Scientist: The target is a BMP family ABC transporter substrate-binding protein from Bacillaceae.

Its sequence is: MRRRFFQIATVSLIASLTLTSCANRNNNISASEKEKENDFKIGIVMGKTEIHDKGFNQAVWDGIIETGKKHGWKENKNYVKTDAPTDKAAKKELMKYAKKKYDLTFGIGYSFQKAISEVASKEKKSDFVIIDGIVEKPNVVSVTYREEQSAFLAGIAAAMNTKTHKIGFIGGTKDPFIKRFEYGFKAGVMSVDPKIKVLTEFANSFDKPADGSKLAKTLYNDKGVDIIFQVAGKTGLGVFTEAKKLKKNGKKVWVIGVDRDQYKQGLPENVTLTSAIKRIDKGVDEVITKSLKGNFQGGRILRWGIKENGVDLAKTDKNLNKDTKEQVDLYKANIRTGHIEVPETKKDFDNFSPTKPEKAEIKKKKVKIGK

The starting minibinder is: EDEEDREWIRRLLLRQIQLFPPGSPDYEFIARLLEALAARHPPEEVFSRYFAYLNNPGDIDDYFNF

In silico complex, binder last:
């Protein structure tokens, strides 16, 4: 008797919220909601000292622009980009947007963790977003990606396409973020054929293309590698340069891109096998959309993996044959369901046993959600 | 420490609780955290429990060892 009466009161409360939401969605956003949307303000603070990312900053900015187009927003009215090359500059610019009562302030990259943590504690009524970092504060959302999962798919593609059975990995540095790519990539290769050798090099830079070219030359020419997955920022562009030279001279070599679709980086020689990508645009759009709806989830860590359609191989897949695409899709489905767990630490990788993917009864609509 | 931090965490929890149906595990968890704030538990401890639960959900009883 008491539980049924209590549940009736609960239903009435839910129905009230539902009716308000439906009315606002149905015909016209209220005048007040339309004014909030038109006056929505986003500050974006970027670091020039980001070790891994002129491509990363571009991907964030492109995501902001794309979301802004959906809402009729204008640069320098609704969203503003500022460069902050130092921690002191980062704190200053974050504080400025908070004091101006911007609806969201973004810090772009891991290096913003300290600055956002300090500013968020001082500006408790402001909302902050960090991309590729984690900040434990009530007014901060952290957006991260499961890049080890897309690196795993890249490993599948590499293992199925190598002719020399020797595959290279070039990382920018040995930091934990780069190591996740390495472990995921190696696990993907092992899942296809554990006899394939993966040779790892670290350039110890993210901004020296010549160092990438030198390492690539050694791997391709001296070590018999025919496919390199590079995770080294601008240094990785040097891998494309070397692969193009070798392809011009008749050698069959491939590069796998990272973060963005790097098909064009392999042109005109066509050396891009595929790219391991992350959907920074979707992560940015999700957080902005939730903030517009009054549903900013302060304290949350978004972990965008295959299940969330946050990481994948690039849509430009002209250099992957049918069998490779089918295997990639099968492994992706098994990662989405949790049947395959991709290692992300040294401990996880050392304990990794390759599992053959199972065919699930996958209906067309469910299989297409990753798109 | 203070009433400013306590009000800060209370505002967070009040915003978040309305995202869940009353009686759901998530609703109950947040309601218990609001009770802990009212019972004068330190706001940083309440937030730490919220953060741990939010980002690695499990049995809610495992999070109430104040």
């Amino acid at each position: 008797m008491r539980r049924r009466f209590f549940q009736i009161a609960t239903v009435s409360l839910i129905a009230s919220l539902t009716l308000t939401s439906c009315a606002n969605r149905n015909n016209n956003i209220s005048a007040s909601e339309k004014e909030k949307e038109n006056d929505f303000k986003i500050g974006i603070v970027m670091g020039k000292t980001e070790i891994h990312d002129k491509g990363f900053n571009q991907a964030v900015w492109d995501g902001i622009i794309e979301t802004g187009k959906k809402h009729g927003w204008k640069e320098n009215k609704n969203y503003v980009k500022t460069d902050a090359p130092t921690d002191k500059a980062a704190k200053k610019e974050l504080m400025k947007y908070a004091k101006k009562k911007y609806d969201l302030t973004f810090g772009i990259g891991y290096s913003f963790q300290k600055a956002i943590s300090e500013v968020a504690s001082k500006e408790k009524k402001s909302d902050f977003v960090i991309i590729d970092g984690i900040v434990e504060k009530p007014n901060v959302v952290s957006v991260t990606y499961r890049e080890e999962q897309s690196a795993f798919l890249a490993g599948i593609a590499a293992a199925m396409n190598t002719k020399t059975h020797k595959i290279g990995f070039i990382g920018g540095t040995k930091d934990p973020f780069i190591k996740r790519f390495e472990y995921g990539f190696k696990a993907g290769v092992m899942s296809v054929d554990p006899k394939i050798k993966v040779l790892t090099e670290f350039a110890n830079s993210f901004d020296k293309p010549a160092d990438g070219s030198k390492l690539a030359k050694t791997l391709y020419n001296d070590k018999g590698v025919d496919i390199i997955f590079q995770v080294a920022g601008k240094t990785g562009l040097g891998v494309f340069t070397e692969a193009k030279k070798l392809k011009k001279n008749g050698k069959k070599v491939w590069v796998i891109g990272v973060d963005r679709d790097q098909y064009k980086q392999g042109l005109p020689e066509n050396v891009t096998l595929t790219s391991a990508i992350k959907r920074i645009d979707k992560g940015v759009d999700e957080v902005i959309t939730k903030s517009l709806k009054g549903n900013f989830q302060g304290g949350r860590i978004l972990r965008w993996g295959i299940k969330e359609n946050g990481v994948d191989l690039a849509k430009t897949d002209k250099n992957l044959n049918k069998d490779t695409k089918e295997q990639v899709d099968l492994y992706k489905a098994n990662i989405r369901t949790g049947h395959i767990e991709v290692p992300e630490t040294k401990k996880d990788f050392d304990n990794f046993s390759p599992t053959k993917p199972e065919k699930a009864e996958i209906k067309k609509k469910k299989v297409k959600i990753g798109k | 420490e203070d009433e400013e931090d306590r009000e800060w965490i209370r505002r967070l929890l009040l915003r978040q609780i309305q995202l869940f149906p009353p009686g759901s595990p998530d609703y109950e968890f947040i309601a218990r955290l609001l009770e802990a704030l009212a019972a004068r538990h330190p706001p940083e401890e309440v937030f730490s429990r919220y953060f741990a639960y939010l980002n690695n959900p499990g049995d809610i009883d495992d999070y109430f060892n104040f």

Colleague: Every structure and every change in binding discussed here is a prediction rather than a measurement.

Scientist: The first trial puts Gln16Leu in the binder's first helix. What happens?

Colleague: Gln16 hydrogen-bonds to the backbone of target Phe296 and rests against Gln297. The substitution is expected to reduce affinity. Leucine still touches target Gln297 but cannot make that bond, while binder Tyr50 gains one to the backbone of target Gly298. The position may prefer a polar side chain.

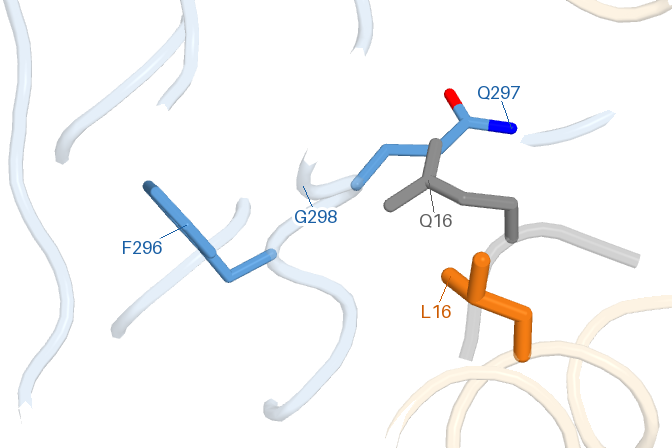
Gln16Leu, with the old side chain in gray, the new one in orange, and target Phe296, Gln297 and Gly298 in blue. Throughout, dashed lines are the polar contacts of just the one model drawn; the text counts only contacts that most of the models share.

Scientist: What about Asp5Glu, in the same helix?

Colleague: Asp5 forms a salt bridge with target Lys124. Computed binding is about unchanged, so aspartate stays. The longer glutamate only grazes the lysine, suggesting that this bridge contributes little.

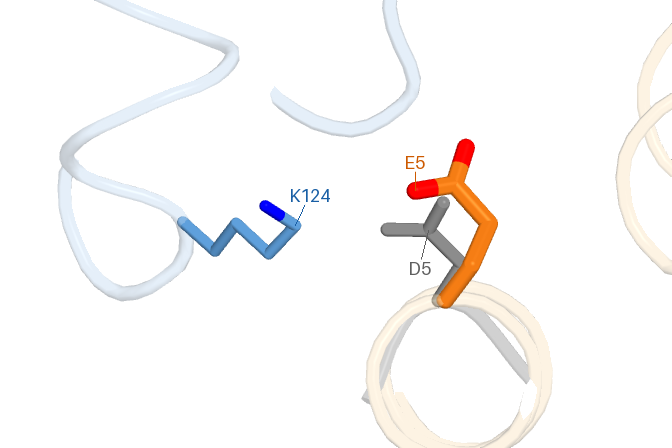
Asp5Glu beside target Lys124.

Scientist: And Asp5Phe together with Asn55Glu?

Colleague: Asp5 has that salt bridge, while Asn55, in the third helix, hydrogen-bonds to the backbone of target Gly299 and Ile301 and contacts Arg300 and Ile301. The pair brings a large predicted loss. The binder cannot be placed reliably, so its new contacts are unknown. Disrupting the asparagine's bonds is a plausible cause, but neither substitution is isolated.

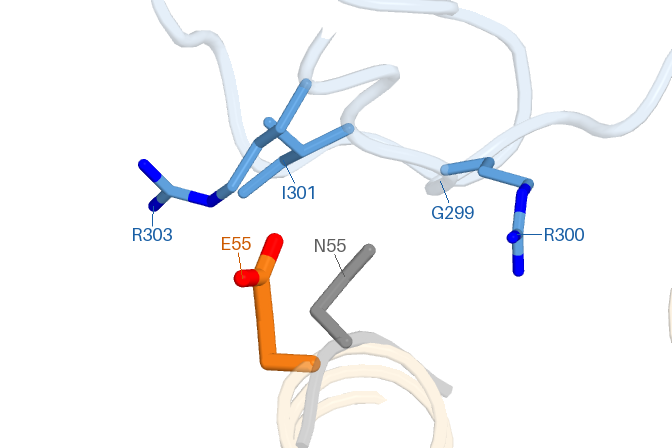
Asn55Glu, overlaid on the earlier pose, with target Gly299, Arg300, Ile301 and Arg303.

Scientist: How does Phe47Tyr fare?

Colleague: Phe47, in the third helix, lies against target Glu136, Lys137 and Pro138. Computed binding goes down sharply, and again no trustworthy pose emerges. Tyrosine adds only a hydroxyl, so perhaps this target loop offers it neither room nor a bonding partner.

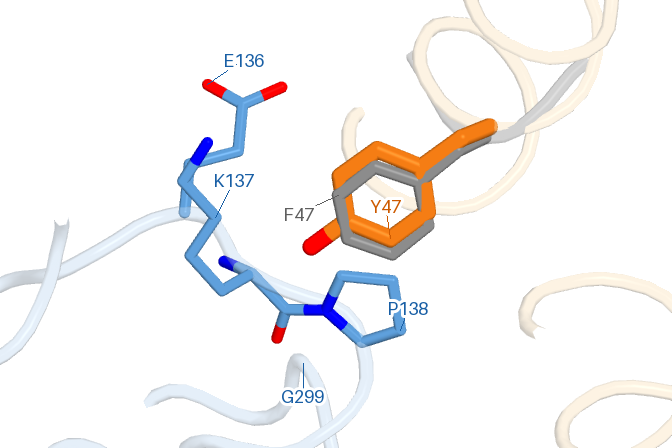
Phe47Tyr, overlaid on the earlier pose, with target Glu136, Lys137, Pro138 and Gly299.

Scientist: What do Glu4Lys and Phe51Ile do?

Colleague: Glu4, in the first helix, touches target Lys124, and Phe51, in the third, spans target Glu136, Gly299 and Ile301. The variant underperforms in silico. Lys4 hardly reaches target Lys124, and Ile51 retains only target Gly299. Binder Asp5 also loses its salt bridge, and Asn55 its bond to target Gly299. Either charge repulsion or the missing ring could be responsible.

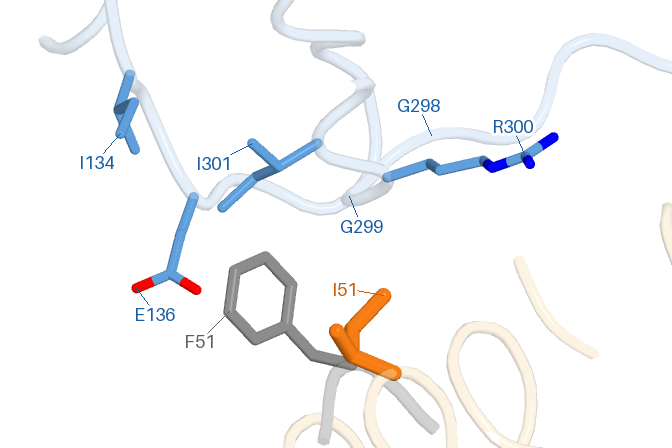
Phe51Ile with target Ile134, Glu136, Gly299 and Ile301.

Scientist: Back at binder position 16, what about Gln16Asn?

Colleague: Gln16 still meets target Phe296 and Gln297. Predicted affinity holds level, and glutamine stays. The shorter asparagine merely brushes target residues 296 to 298, while binder Arg15 picks up target Phe296. The backbone bond therefore seems dispensable here, at least when a polar amide remains.

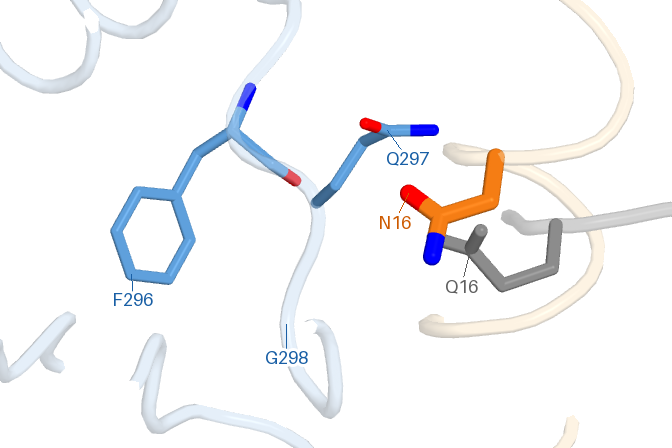
Gln16Asn near target Phe296, Gln297 and Gly298.

Scientist: What comes of Leu12Pro?

Colleague: Leu12, in the first helix, contacts target Pro138 and Gly298. The substitution is expected to enhance affinity and enters the working design. Pro12 keeps only target Pro138. As the binder shifts, its Trp8 gains contact with target Lys137 and a hydrogen bond to Asn139, giving up target Ala120 and a bond to the Lys124 backbone. Proline usually disrupts helices, but here a local distortion may seat the tryptophan more favorably.

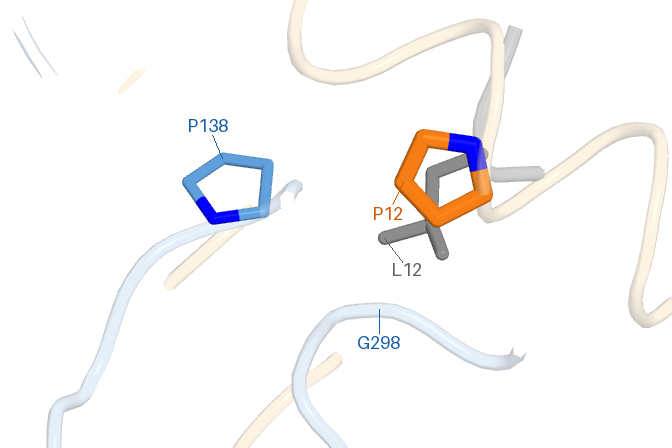
Leu12Pro with target Pro138 and Gly298, the old binder overlaid on the new pose.

Scientist: And Arg32Tyr with Phe47Pro?

Colleague: Arg32, in the second helix, has no lasting target contact, whereas Phe47 now touches target Glu136, Lys137, Pro138 and Gly299. The pair is predicted to destabilize the complex severely. Neither new residue engages the target steadily, and binder Phe51 moves from target Ile301 to Lys137 and Pro138. Losing the Phe47 ring is the likelier cause, though the two effects are not separated.

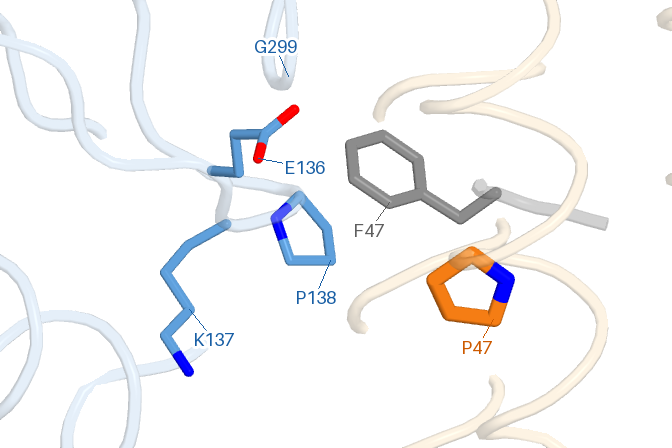
Phe47Pro with target Glu136, Lys137, Pro138 and Gly299.

Scientist: What does Leu54Met do?

Colleague: Leu54, in the third helix, sits against target Gly299 and Arg300. Computed binding goes up, and the substitution is carried forward. Met54 keeps only target Arg300, but binder Tyr50 now touches target Gly299 and bonds to the Gly298 backbone, and binder Leu19 reaches target Lys290. The flexible, unbranched methionine may let the surrounding surfaces settle together.

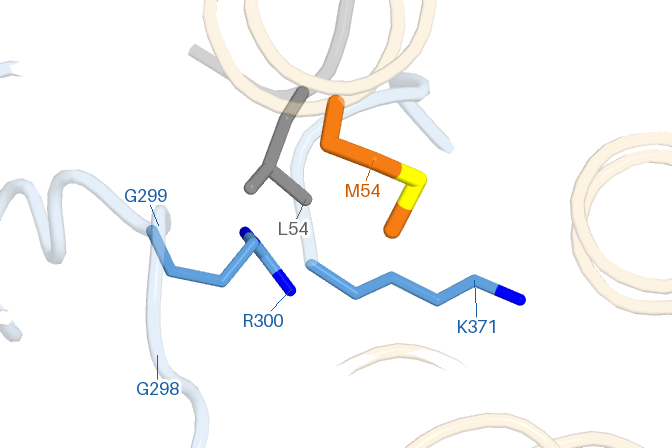
Leu54Met with target Gly298, Gly299 and Arg300.

Scientist: How about Ile17Leu?

Colleague: Ile17, in the first helix, makes no consistent target contact. The trial is neutral in silico, so isoleucine stays. Leucine also remains off the interface, which probably explains this, although binder Gln16 gains a hydrogen bond to target Arg300.

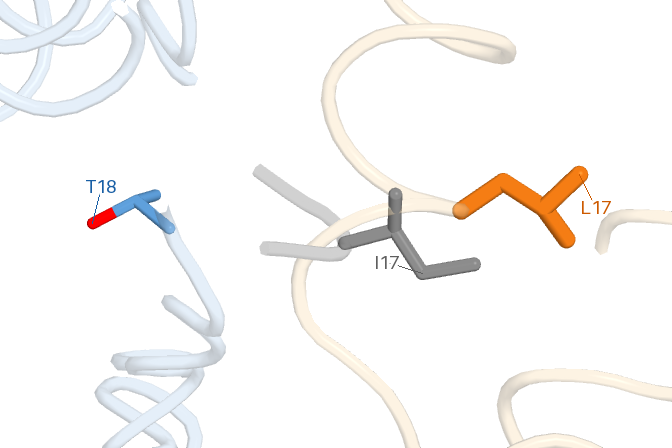
Ile17Leu with target Thr18.

Scientist: What happens with Ile9Val and Phe20Tyr?

Colleague: Ile9, in the first helix, touches target Pro138, while Phe20, in the following loop, has no regular partner on the target. The result is a predicted gain, and both join the working design. Val9 only skims target Pro138, and Tyr20 scarcely reaches target Arg300. These contacts do not explain the gain, and neither substitution can be credited alone.

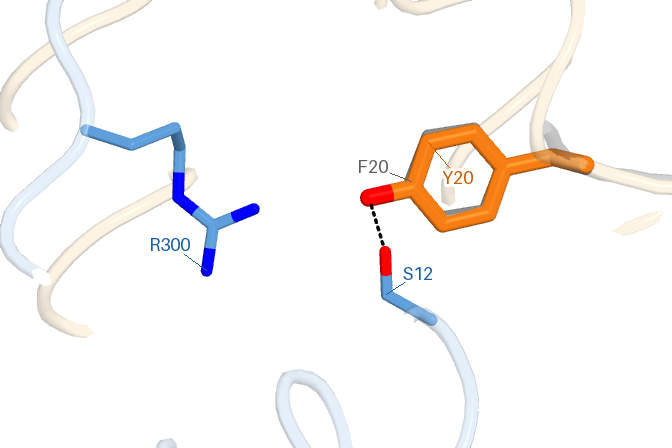
Phe20Tyr with target Ser12 and Arg300, the old binder overlaid on the new pose.

Scientist: And Pro12Met combined with Gln16Leu?

Colleague: In the working design, Pro12 contacts target Pro138 and Gly298, while Gln16 touches target Gln297 and Arg300 and bonds to the Gly298 backbone. Computed binding drops steeply. The new residues keep the packing, but that bond disappears. Binder Arg11 also loses its bond to the backbone of target Lys124, and binder Arg15 lets go of target Asn295. Leucine's earlier showing suggests it contributes, and removing proline may also reposition the helix.

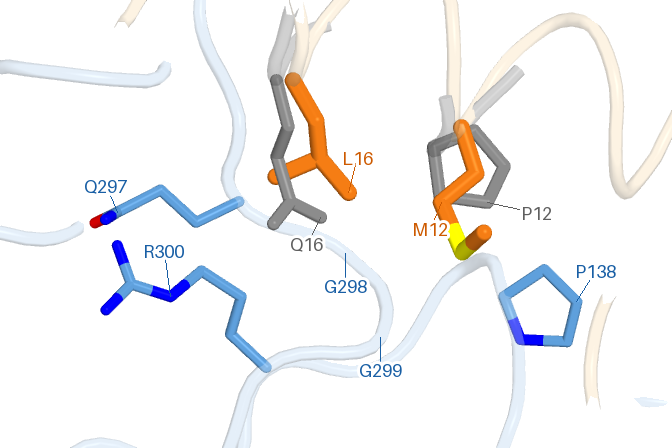
Pro12Met and Gln16Leu with target Pro138, Gln297, Gly298 and Arg300, the old binder overlaid on the new pose.

Scientist: What is the effect of Asn55Val?

Colleague: Asn55 still bonds to the backbone of target Gly299 and Ile301 and leans on Arg300. The substitution is expected to reduce affinity. Valine makes only glancing contact with target Ile301, and binder Phe51 loses target Gly299. The likely problem is that a hydrocarbon cannot replace the amide's hydrogen bonds.

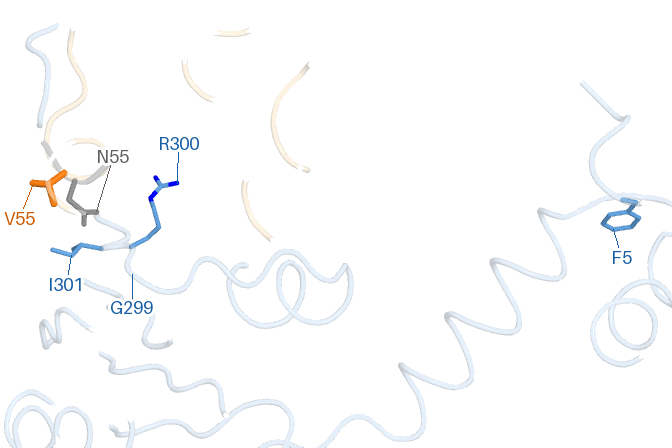
Asn55Val with target Gly299, Arg300 and Ile301.

Scientist: What about Arg11Trp with Phe51Lys?

Colleague: Arg11, in the first helix, bonds to the backbone of target Lys124 and Lys125, rests on Lys125 and forms a salt bridge with Asp127. Phe51 covers target Glu136, Gly299 and Ile301. The variant underperforms badly in silico. Trp11 finds no stable contact, and Lys51 retains only target Glu136. Losing the polar network and losing the aromatic packing could both matter.

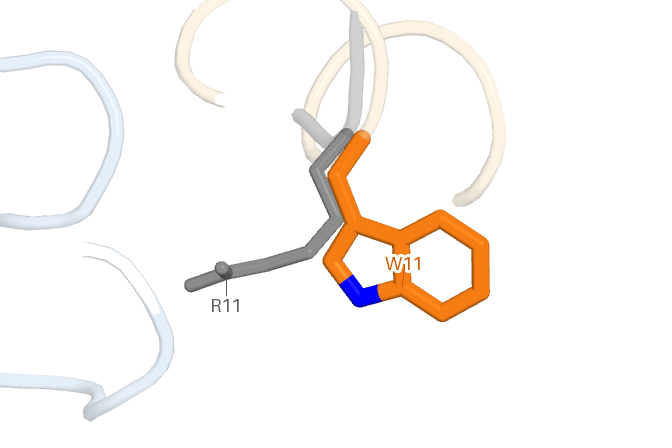
Arg11Trp, the old binder overlaid on the new pose, with no target residue close enough to draw.

Scientist: And Phe51Tyr?

Colleague: Phe51 starts from the same patch of target Glu136, Gly299 and Ile301. Computed binding hardly moves, so phenylalanine stays. Tyrosine preserves those contacts, suggesting that a ring suits this site and that, unlike at binder position 47, a hydroxyl is tolerated.

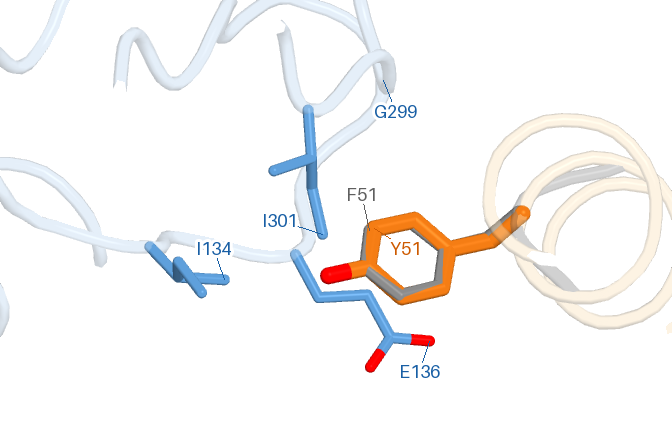
Phe51Tyr with target Ile134, Glu136, Gly299 and Ile301, the old binder overlaid on the new pose.

Scientist: How does Asn55Phe compare with the working design?

Colleague: Asn55 has its backbone bonds and packing along target Gly299 to Ile301. This is a predicted loss. Phenylalanine lies against target Ile301 without those bonds, and binder Phe51 again loses target Gly299. Extra hydrophobic bulk apparently cannot make up for the amide.

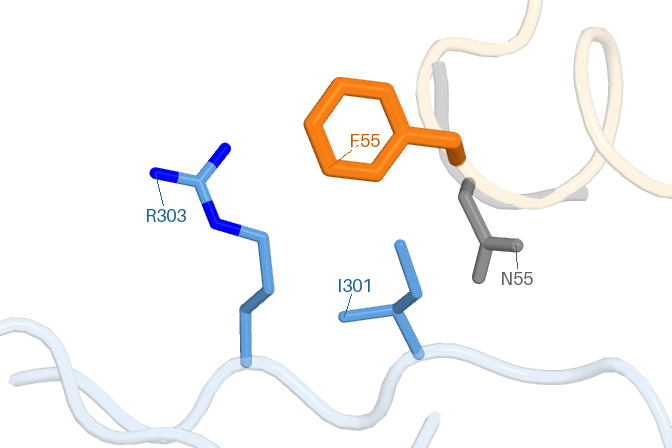
Asn55Phe with target Ile301 and Arg303, the old binder overlaid on the new pose.

Scientist: What does Glu4Lys do alone?

Colleague: Glu4 rests against target Lys124. Predicted affinity is essentially the same, and glutamate stays. Lys4 has only faint contact with that target lysine, so the interaction seems unimportant. This points to Phe51Ile as the cause of their earlier joint loss, though the working design has changed since.

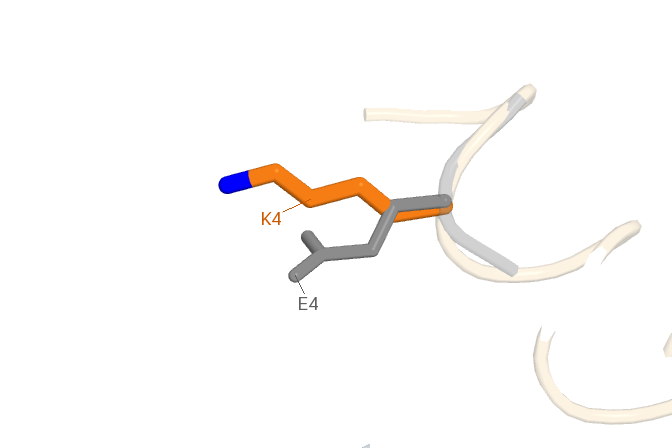
Glu4Lys, the old binder overlaid on the new pose, with no target residue near enough to show.

Scientist: Which design is best overall?

Colleague: The one carrying Ile9Val, Leu12Pro, Phe20Tyr and Leu54Met. It far outperforms the starting design in silico, and its interface is confidently predicted.

Its sequence is: EDEEDREWVRRPLLRQIQLYPPGSPDYEFIARLLEALAARHPPEEVFSRYFAYMNNPGDIDDYFNF

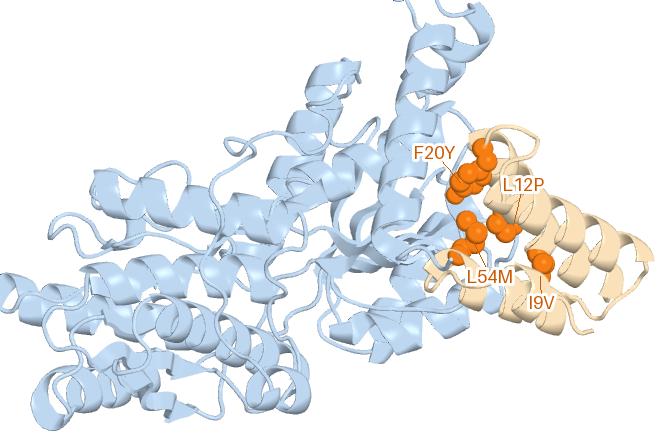
The final complex, with the target pale blue, the binder pale orange, and side chains that differ from the start as orange spheres.

Scientist: So what does this target want from a binder?

Colleague: The predictions favor two helices covering the target around Lys124 to Asp127, Glu136 to Asn139 and Asn295 to Ile301, combining aromatic packing with hydrogen bonds to the target's backbone.

On the binder's third helix, they favor phenylalanine at 47, phenylalanine or tyrosine at 51, methionine over leucine at 54, and asparagine at 55. On the first, they favor proline at 12 and a polar amide at 16. Binder Trp8, Arg11, Arg15 and Tyr50 also carry the modelled interface, though none is tested alone, while positions 4, 5 and 17 tolerate the single substitutions tried.

The predictions argue against tyrosine at binder position 47, leucine at 16 and hydrophobic residues at 55. Less certainly, because the evidence comes from paired substitutions, they also discourage removing the ring at 47 or 51.